# A nanobody against a poly(hydroxyalkanoate) granule-associated protein

The target is a poly(hydroxyalkanoate) granule-associated protein from Hyphomicrobiales.

Target sequence: MAARFTKLQNAIGKGLKDMAVKAAIEQIDYWDEQLKGVEVSGTKGIVTDLHSLKAKLQASEPDGEAVKKLLDDLGAKTARLAGRVDDEKLGATLKDVGEGLEKSA

Starting nanobody, numbered sequentially along the chain: QVQLVESGGGLVQPGGSLRLSCAASGRTDDFVDRYVTAWFRQAPGQGLEAVATILGFGTRAYYADSVKGRFTISRDNSKNTLYLQMNSLRAEDTAVYYCAAASLRNLNDGYWGQGTLVTVSS

Folding the sequences together gives this model.
Amino acid sequence: MAARFTKLQNAIGKGLKDMAVKAAIEQIDYWDEQLKGVEVSGTKGIVTDLHSLKAKLQASEPDGEAVKKLLDDLGAKTARLAGRVDDEKLGATLKDVGEGLEKSA
Amino acid sequence: QVQLVESGGGLVQPGGSLRLSCAASGRTDDFVDRYVTAWFRQAPGQGLEAVATILGFGTRAYYADSVKGRFTISRDNSKNTLYLQMNSLRAEDTAVYYCAAASLRNLNDGYWGQGTLVTVSS
């Protein structure tokens, strides 16, 4: 009984982690596409950090502390830039990125 | 901590519908907005299959190919509840269904319930 529950718990945990990573990467790719060609100062730094975050999440054993730092850095950068842009759609995208990345348990 | 409790399973005929619920309790501040949430299932004698997921910082839902167009994952933040609407049910959907959640910031420490059984049979 205990060994079977442990295997099921590990399988659910692994599956949840894999789905979360896959979904995060797809969300990052979406944001990267939305920021493509944007010529606003600060945008390249956000794109660079999104690419770094994707790379960290794609590692076979993601470094949780590195992921946390990138999420925090991205949240701060997107929030700061969102307050400076006139384009309503871009501002909303940056706010969406920042708020989503800063939320955690 | 967060506790997840699934409900809504039961016996249903092929072609029928069921709605599964996953109620969150404990520390649930913005549960559905802060957590990646998902439904998994395990059919008798089979491995665990990821069925549907919602990423907490996005609104996109992701589905297994086997359930696309038939199942819909949704959430109600005011009730801290995740749902799985299952339509056009088939015998192959027979499984124990588990609700699960994790924060992207702490992917190794997830939460999941004890499961709810769905039986699709004539």

All structures are computed models, and every outcome drawn from them is a prediction rather than a measurement.

## Y62K

In the binder's CDR2, Y62 lies against target A23 and E26 and hydrogen-bonds to E26. Substituting lysine is predicted to be beneficial, and this variant becomes the running best. K62 forms a salt bridge with E26, suggesting that this acidic site prefers a positive partner. The gain comes even though binder R105 loses its salt bridge to target D72.

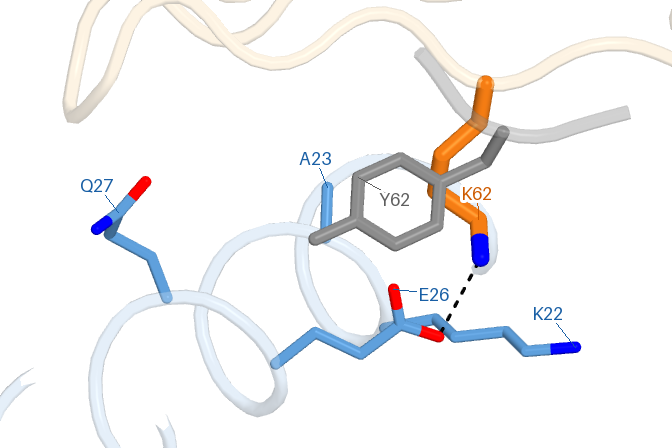
Y62K near target A23 and E26, with the old side chain gray, the new one orange and target residues blue. The close-ups each come from a single predicted structure, whose polar contacts are dashed; some don't hold up in repeat predictions, and the text doesn't count them.

## A102V

Binder A102, in CDR3, touches target L16. Valine is predicted to be beneficial and joins K62 in the running best. It keeps the L16 contact, while binder L107 gains one with target V21. A slightly larger nonpolar side chain probably fills the space more snugly.

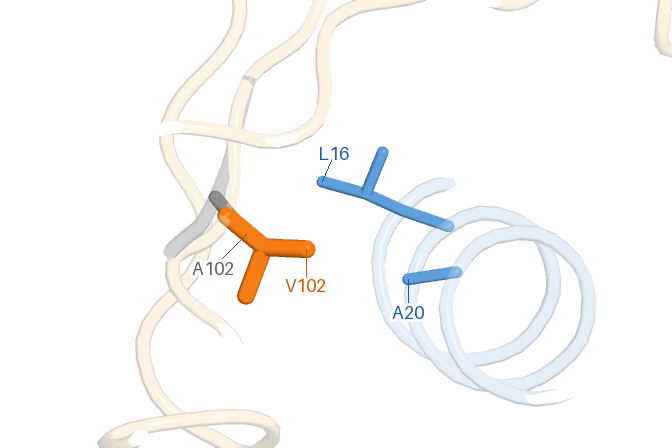
A102V beside target L16 and A20.

## R60P

Binder R60, in CDR2, only grazes target Q27. Proline here is predicted to be strongly deleterious. It makes no lasting target contact, and binder D33 loses its salt bridge to target K103 and its backbone hydrogen bond to target S104. Proline restricts the backbone and may reshape CDR2, with effects beyond that loop.

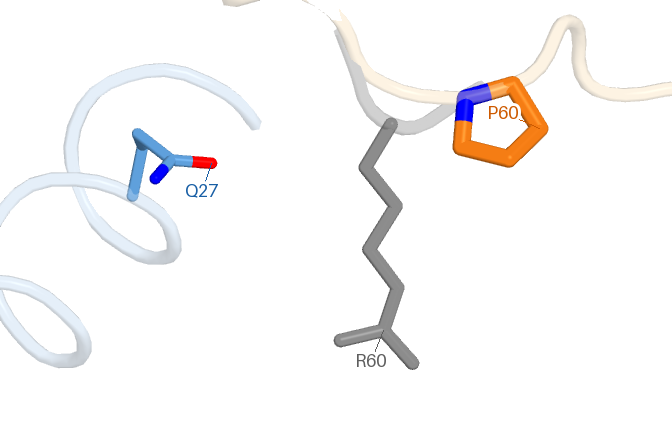
R60P near target Q27.

## R105W

In CDR3, binder R105 contacts target A105, hydrogen-bonds to its backbone and rests against the likewise positive target K68. The tryptophan variant is predicted to be deleterious. W105 meets target K68, L71 and S104 but lacks the hydrogen bond. Added bulk and lost polarity may outweigh any relief from charge repulsion.

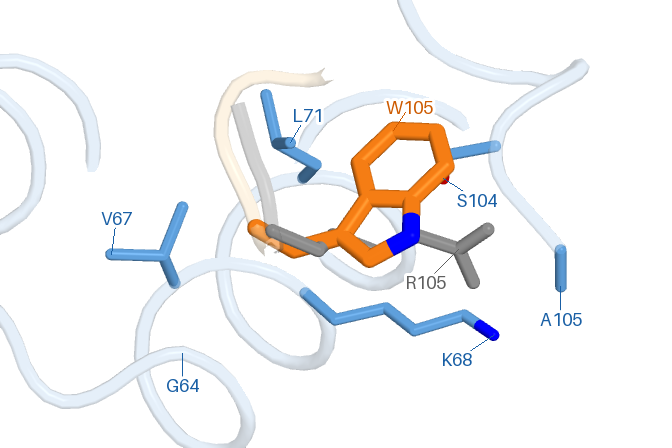
R105W among target K68, L71, S104 and A105.

## F57M

The ring of binder F57, in CDR2, sits against target Q27, L71 and L101. Exchanging it for methionine is predicted to be deleterious. M57 touches target W31, G100 and L101, and its backbone hydrogen-bonds to target S104. A flexible chain may fill this largely nonpolar site less well than a flat ring.

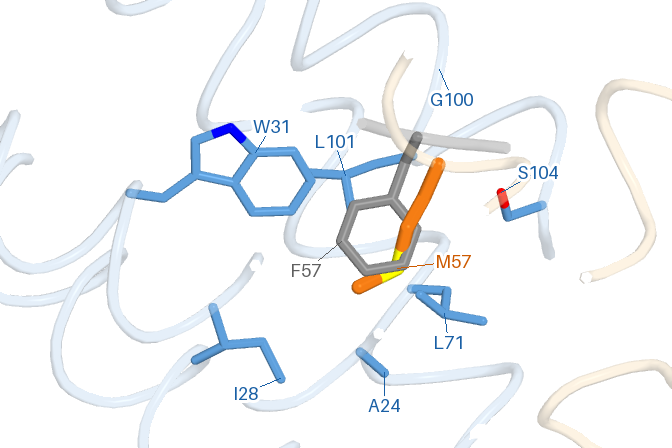
F57M among target W31, L71, G100 and L101.

## D29S

Binder D29, in CDR1, has no persistent contact with the target. Serine is predicted to be neutral and is not carried forward. It also stays clear of the target, which probably explains the indifference.

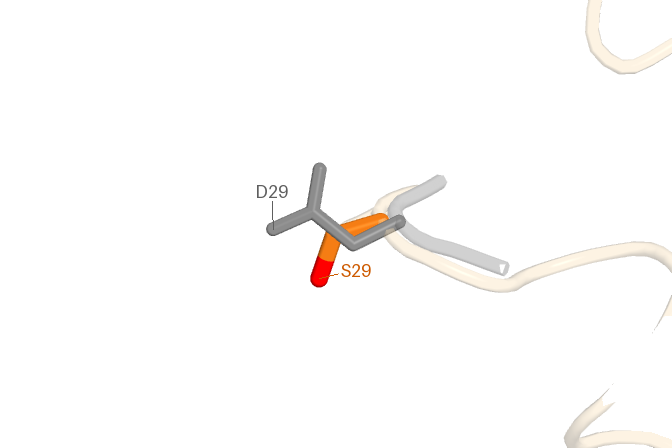
D29S, with no target residue close enough to be drawn.

## A101Y

Binder A101, in CDR3, makes only glancing contact with target L16. A tyrosine at this position is predicted to be deleterious. Y101 finds no stable partner on the target, while binder F57 and T59 gain contacts and binder L104 parts from target L57. The large ring may displace the surrounding loops.

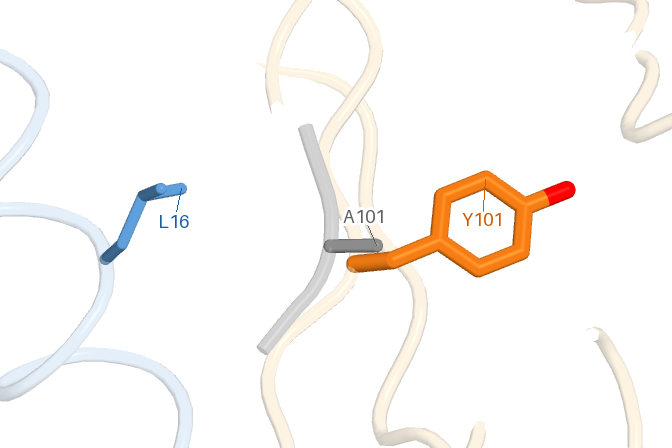
A101Y near target L16.

## R34Q

In CDR1, binder R34 lightly brushes target K103 and S104. The change to glutamine is predicted to be strongly deleterious. Q34 hydrogen-bonds to the backbone of both residues, but binder D33 and R105 lose hydrogen bonds to the target's C-terminal end, and binder L104 leaves target L57. These exchanges do not clearly explain so large a penalty.

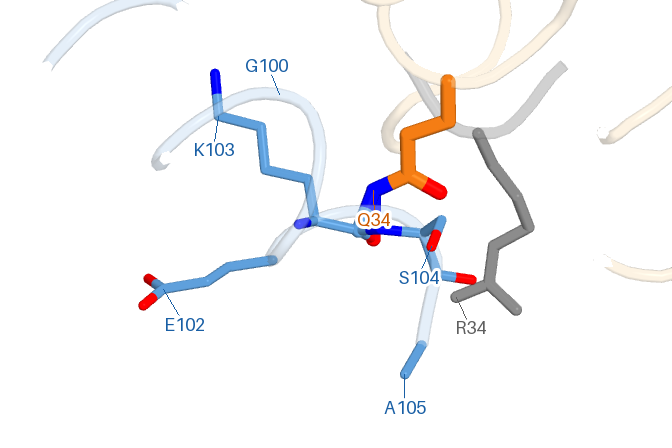
R34Q beside target K103, S104 and A105.

## V102W

The valine introduced at binder position 102 rests on target L16. Enlarging it to tryptophan is predicted to be strongly deleterious. W102 reaches both L16 and target A20, but binder F40 loses contact with target G15, and binder T53 with target M19. The site seems to have room for a little more than alanine, whereas an indole may pry neighboring surfaces apart.

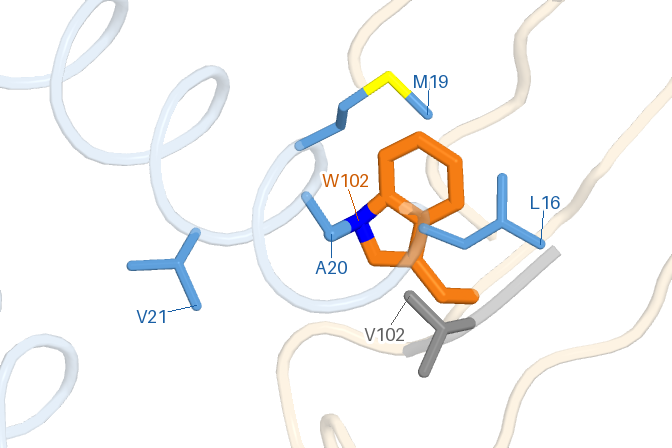
V102W beside target L16, M19 and A20.

## F57Y

This substitution adds a hydroxyl to binder F57, which touches target Q27, L71 and L101. Its effect is predicted to be strongly deleterious. Y57 gives up those partners, lying against target D96 and G100 and hydrogen-bonding to D96. Together with the methionine result, this suggests a site that suits a ring without a polar tip.

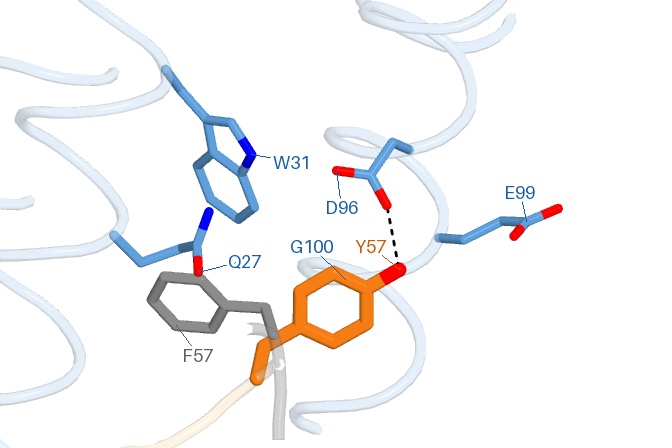
F57Y near target Q27, D96 and G100, with the old binder superimposed on the new pose.

## L107I

Binder L107, in CDR3, contacts target K17, V21 and P62. Its isomer isoleucine is predicted to be deleterious. The partners stay the same, so the contacts do not explain the loss. Branching nearer the backbone may fit the loop less well.

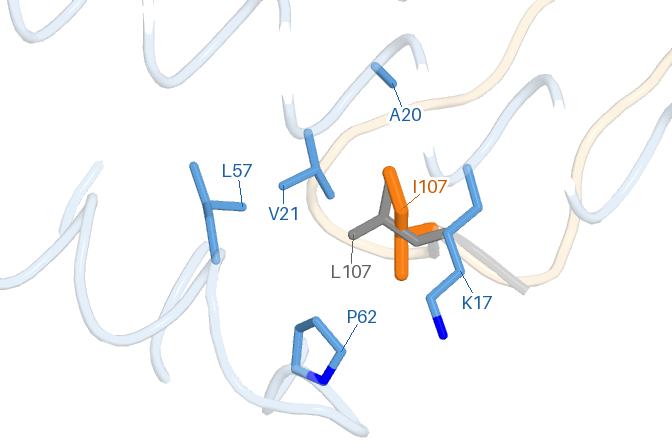
L107I among target K17, V21 and P62.

## D33E

Binder D33, in CDR1, forms a salt bridge with target K103 and a backbone hydrogen bond with target S104. Lengthening it to glutamate is predicted to be beneficial, and E33 joins K62 and V102 in the running best. E33 still touches K103 but keeps neither polar interaction, leaving the gain unexplained by contacts. This also cautions against blaming earlier setbacks on the lost S104 bond alone.

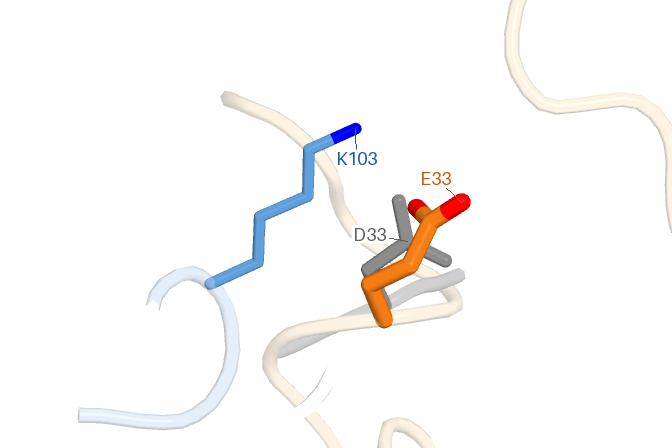
D33E beside target K103.

## R105Q

In the new running best, binder R105 lies against target G64 and the like-charged K68. Glutamine is predicted to be neutral, so arginine stays. Q105 touches target K68 and A105 and hydrogen-bonds to the A105 backbone. The positive charge appears dispensable when the replacement is polar.

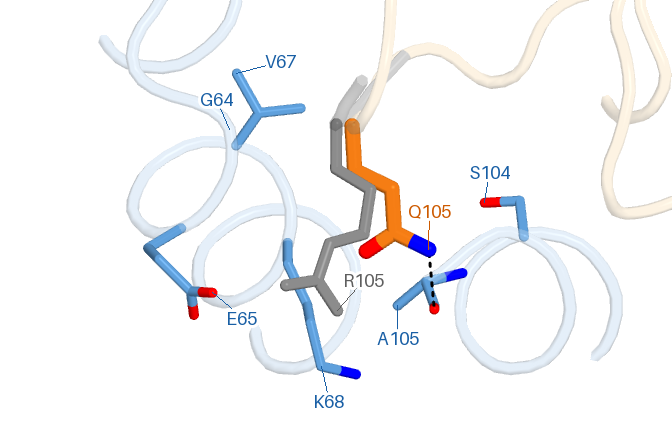
R105Q near target G64, K68 and A105.

## R105M

Methionine next replaces the same binder arginine, beside target G64 and K68. This variant is predicted to be strongly deleterious. M105 contacts target K68 and L71, while binder E33 separates from target K103 and binder L104 from target L57. Methionine removes the charge just as glutamine does, so the three substitutions here point to a preference for polarity.

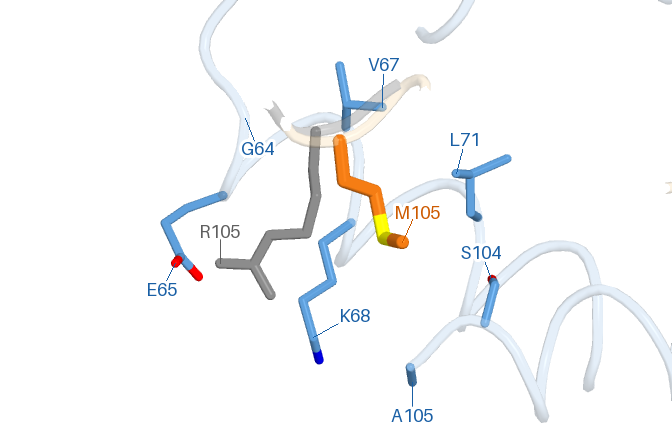
R105M near target G64, K68 and L71.

## D30G

Binder D30, in CDR1, leans on target K103. Trimming it to glycine is predicted to be strongly deleterious. G30 has no lasting contact, and a new salt bridge from binder E33 to K103 does not compensate. Glycine may loosen the loop as well as removing an acid near the lysine.

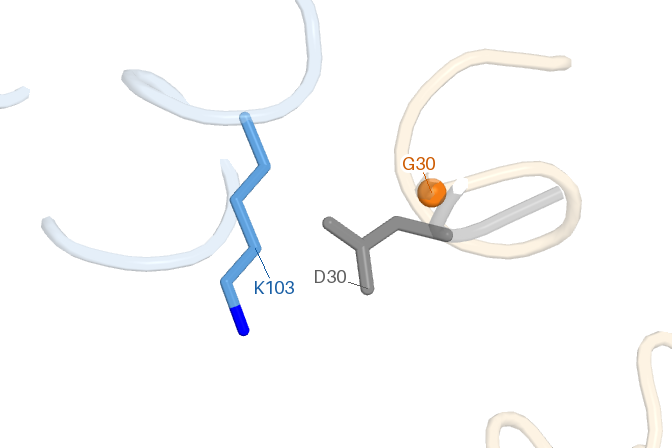
D30G beside target K103.

## K62R

Binder K62 pairs with target E26 through a salt bridge. Arginine is predicted to be neutral, and lysine is retained. R62 preserves the bridge and adds contact with target A23, suggesting that the charge matters more than which side chain carries it.

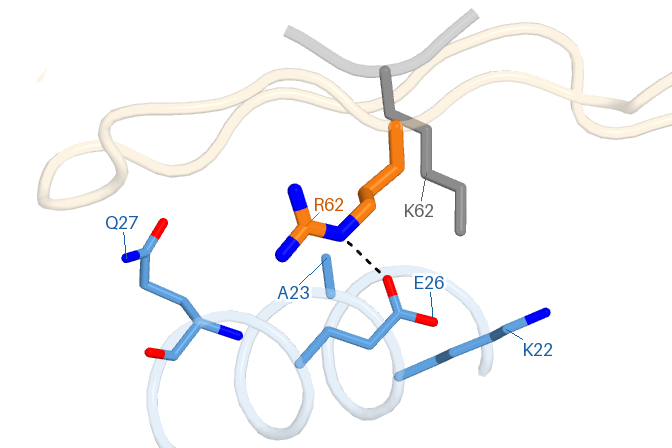
K62R near target A23 and E26.

## The final design

The best design overall combines Y62K, A102V and D33E. It is predicted to be far better than the starting nanobody, and its interface is modelled with confidence.

Final sequence: QVQLVESGGGLVQPGGSLRLSCAASGRTDDFVERYVTAWFRQAPGQGLEAVATILGFGTRAKYADSVKGRFTISRDNSKNTLYLQMNSLRAEDTAVYYCAAVSLRNLNDGYWGQGTLVTVSS

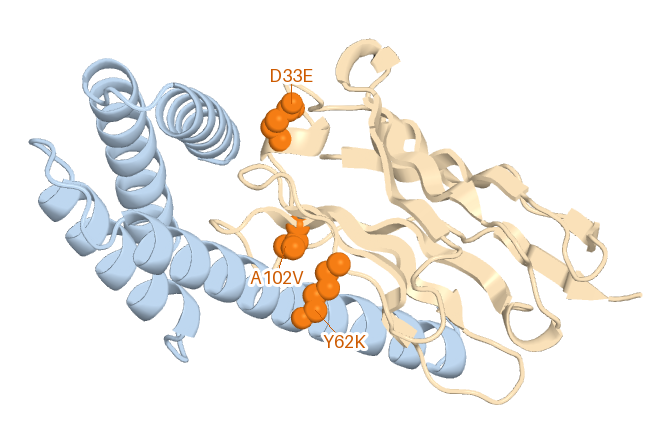
The final complex, with the target pale blue, the binder pale orange and the side chains from D33E, Y62K and A102V as orange spheres.

## What this target wants from a binder

The predictions favor broad nonpolar coverage of the target's helical surface at I12, L16, M19, A20 and A24. Binder framework residues F40, L48, A50, Y98 and W112 supply much of it, although no variant tests them. Among the loop residues, close fit appears to matter: valine is favored at binder position 102 against target L16, phenylalanine at 57 near target L101, and leucine at 107 beside target K17 and V21.

Around this core, the models favor lysine or arginine at binder position 62 opposite target E26, and aspartate at 30 with glutamate at 33 near target K103. They also favor keeping binder R34 and a polar arginine or glutamine at 105.

The predictions disfavor large aromatics at binder positions 101 and 102, methionine or tyrosine at 57, hydrophobic replacements at 105, proline at 60 and glycine at 30. A residue with little target contact is not necessarily free to change, and a new hydrogen bond does not ensure better predicted binding.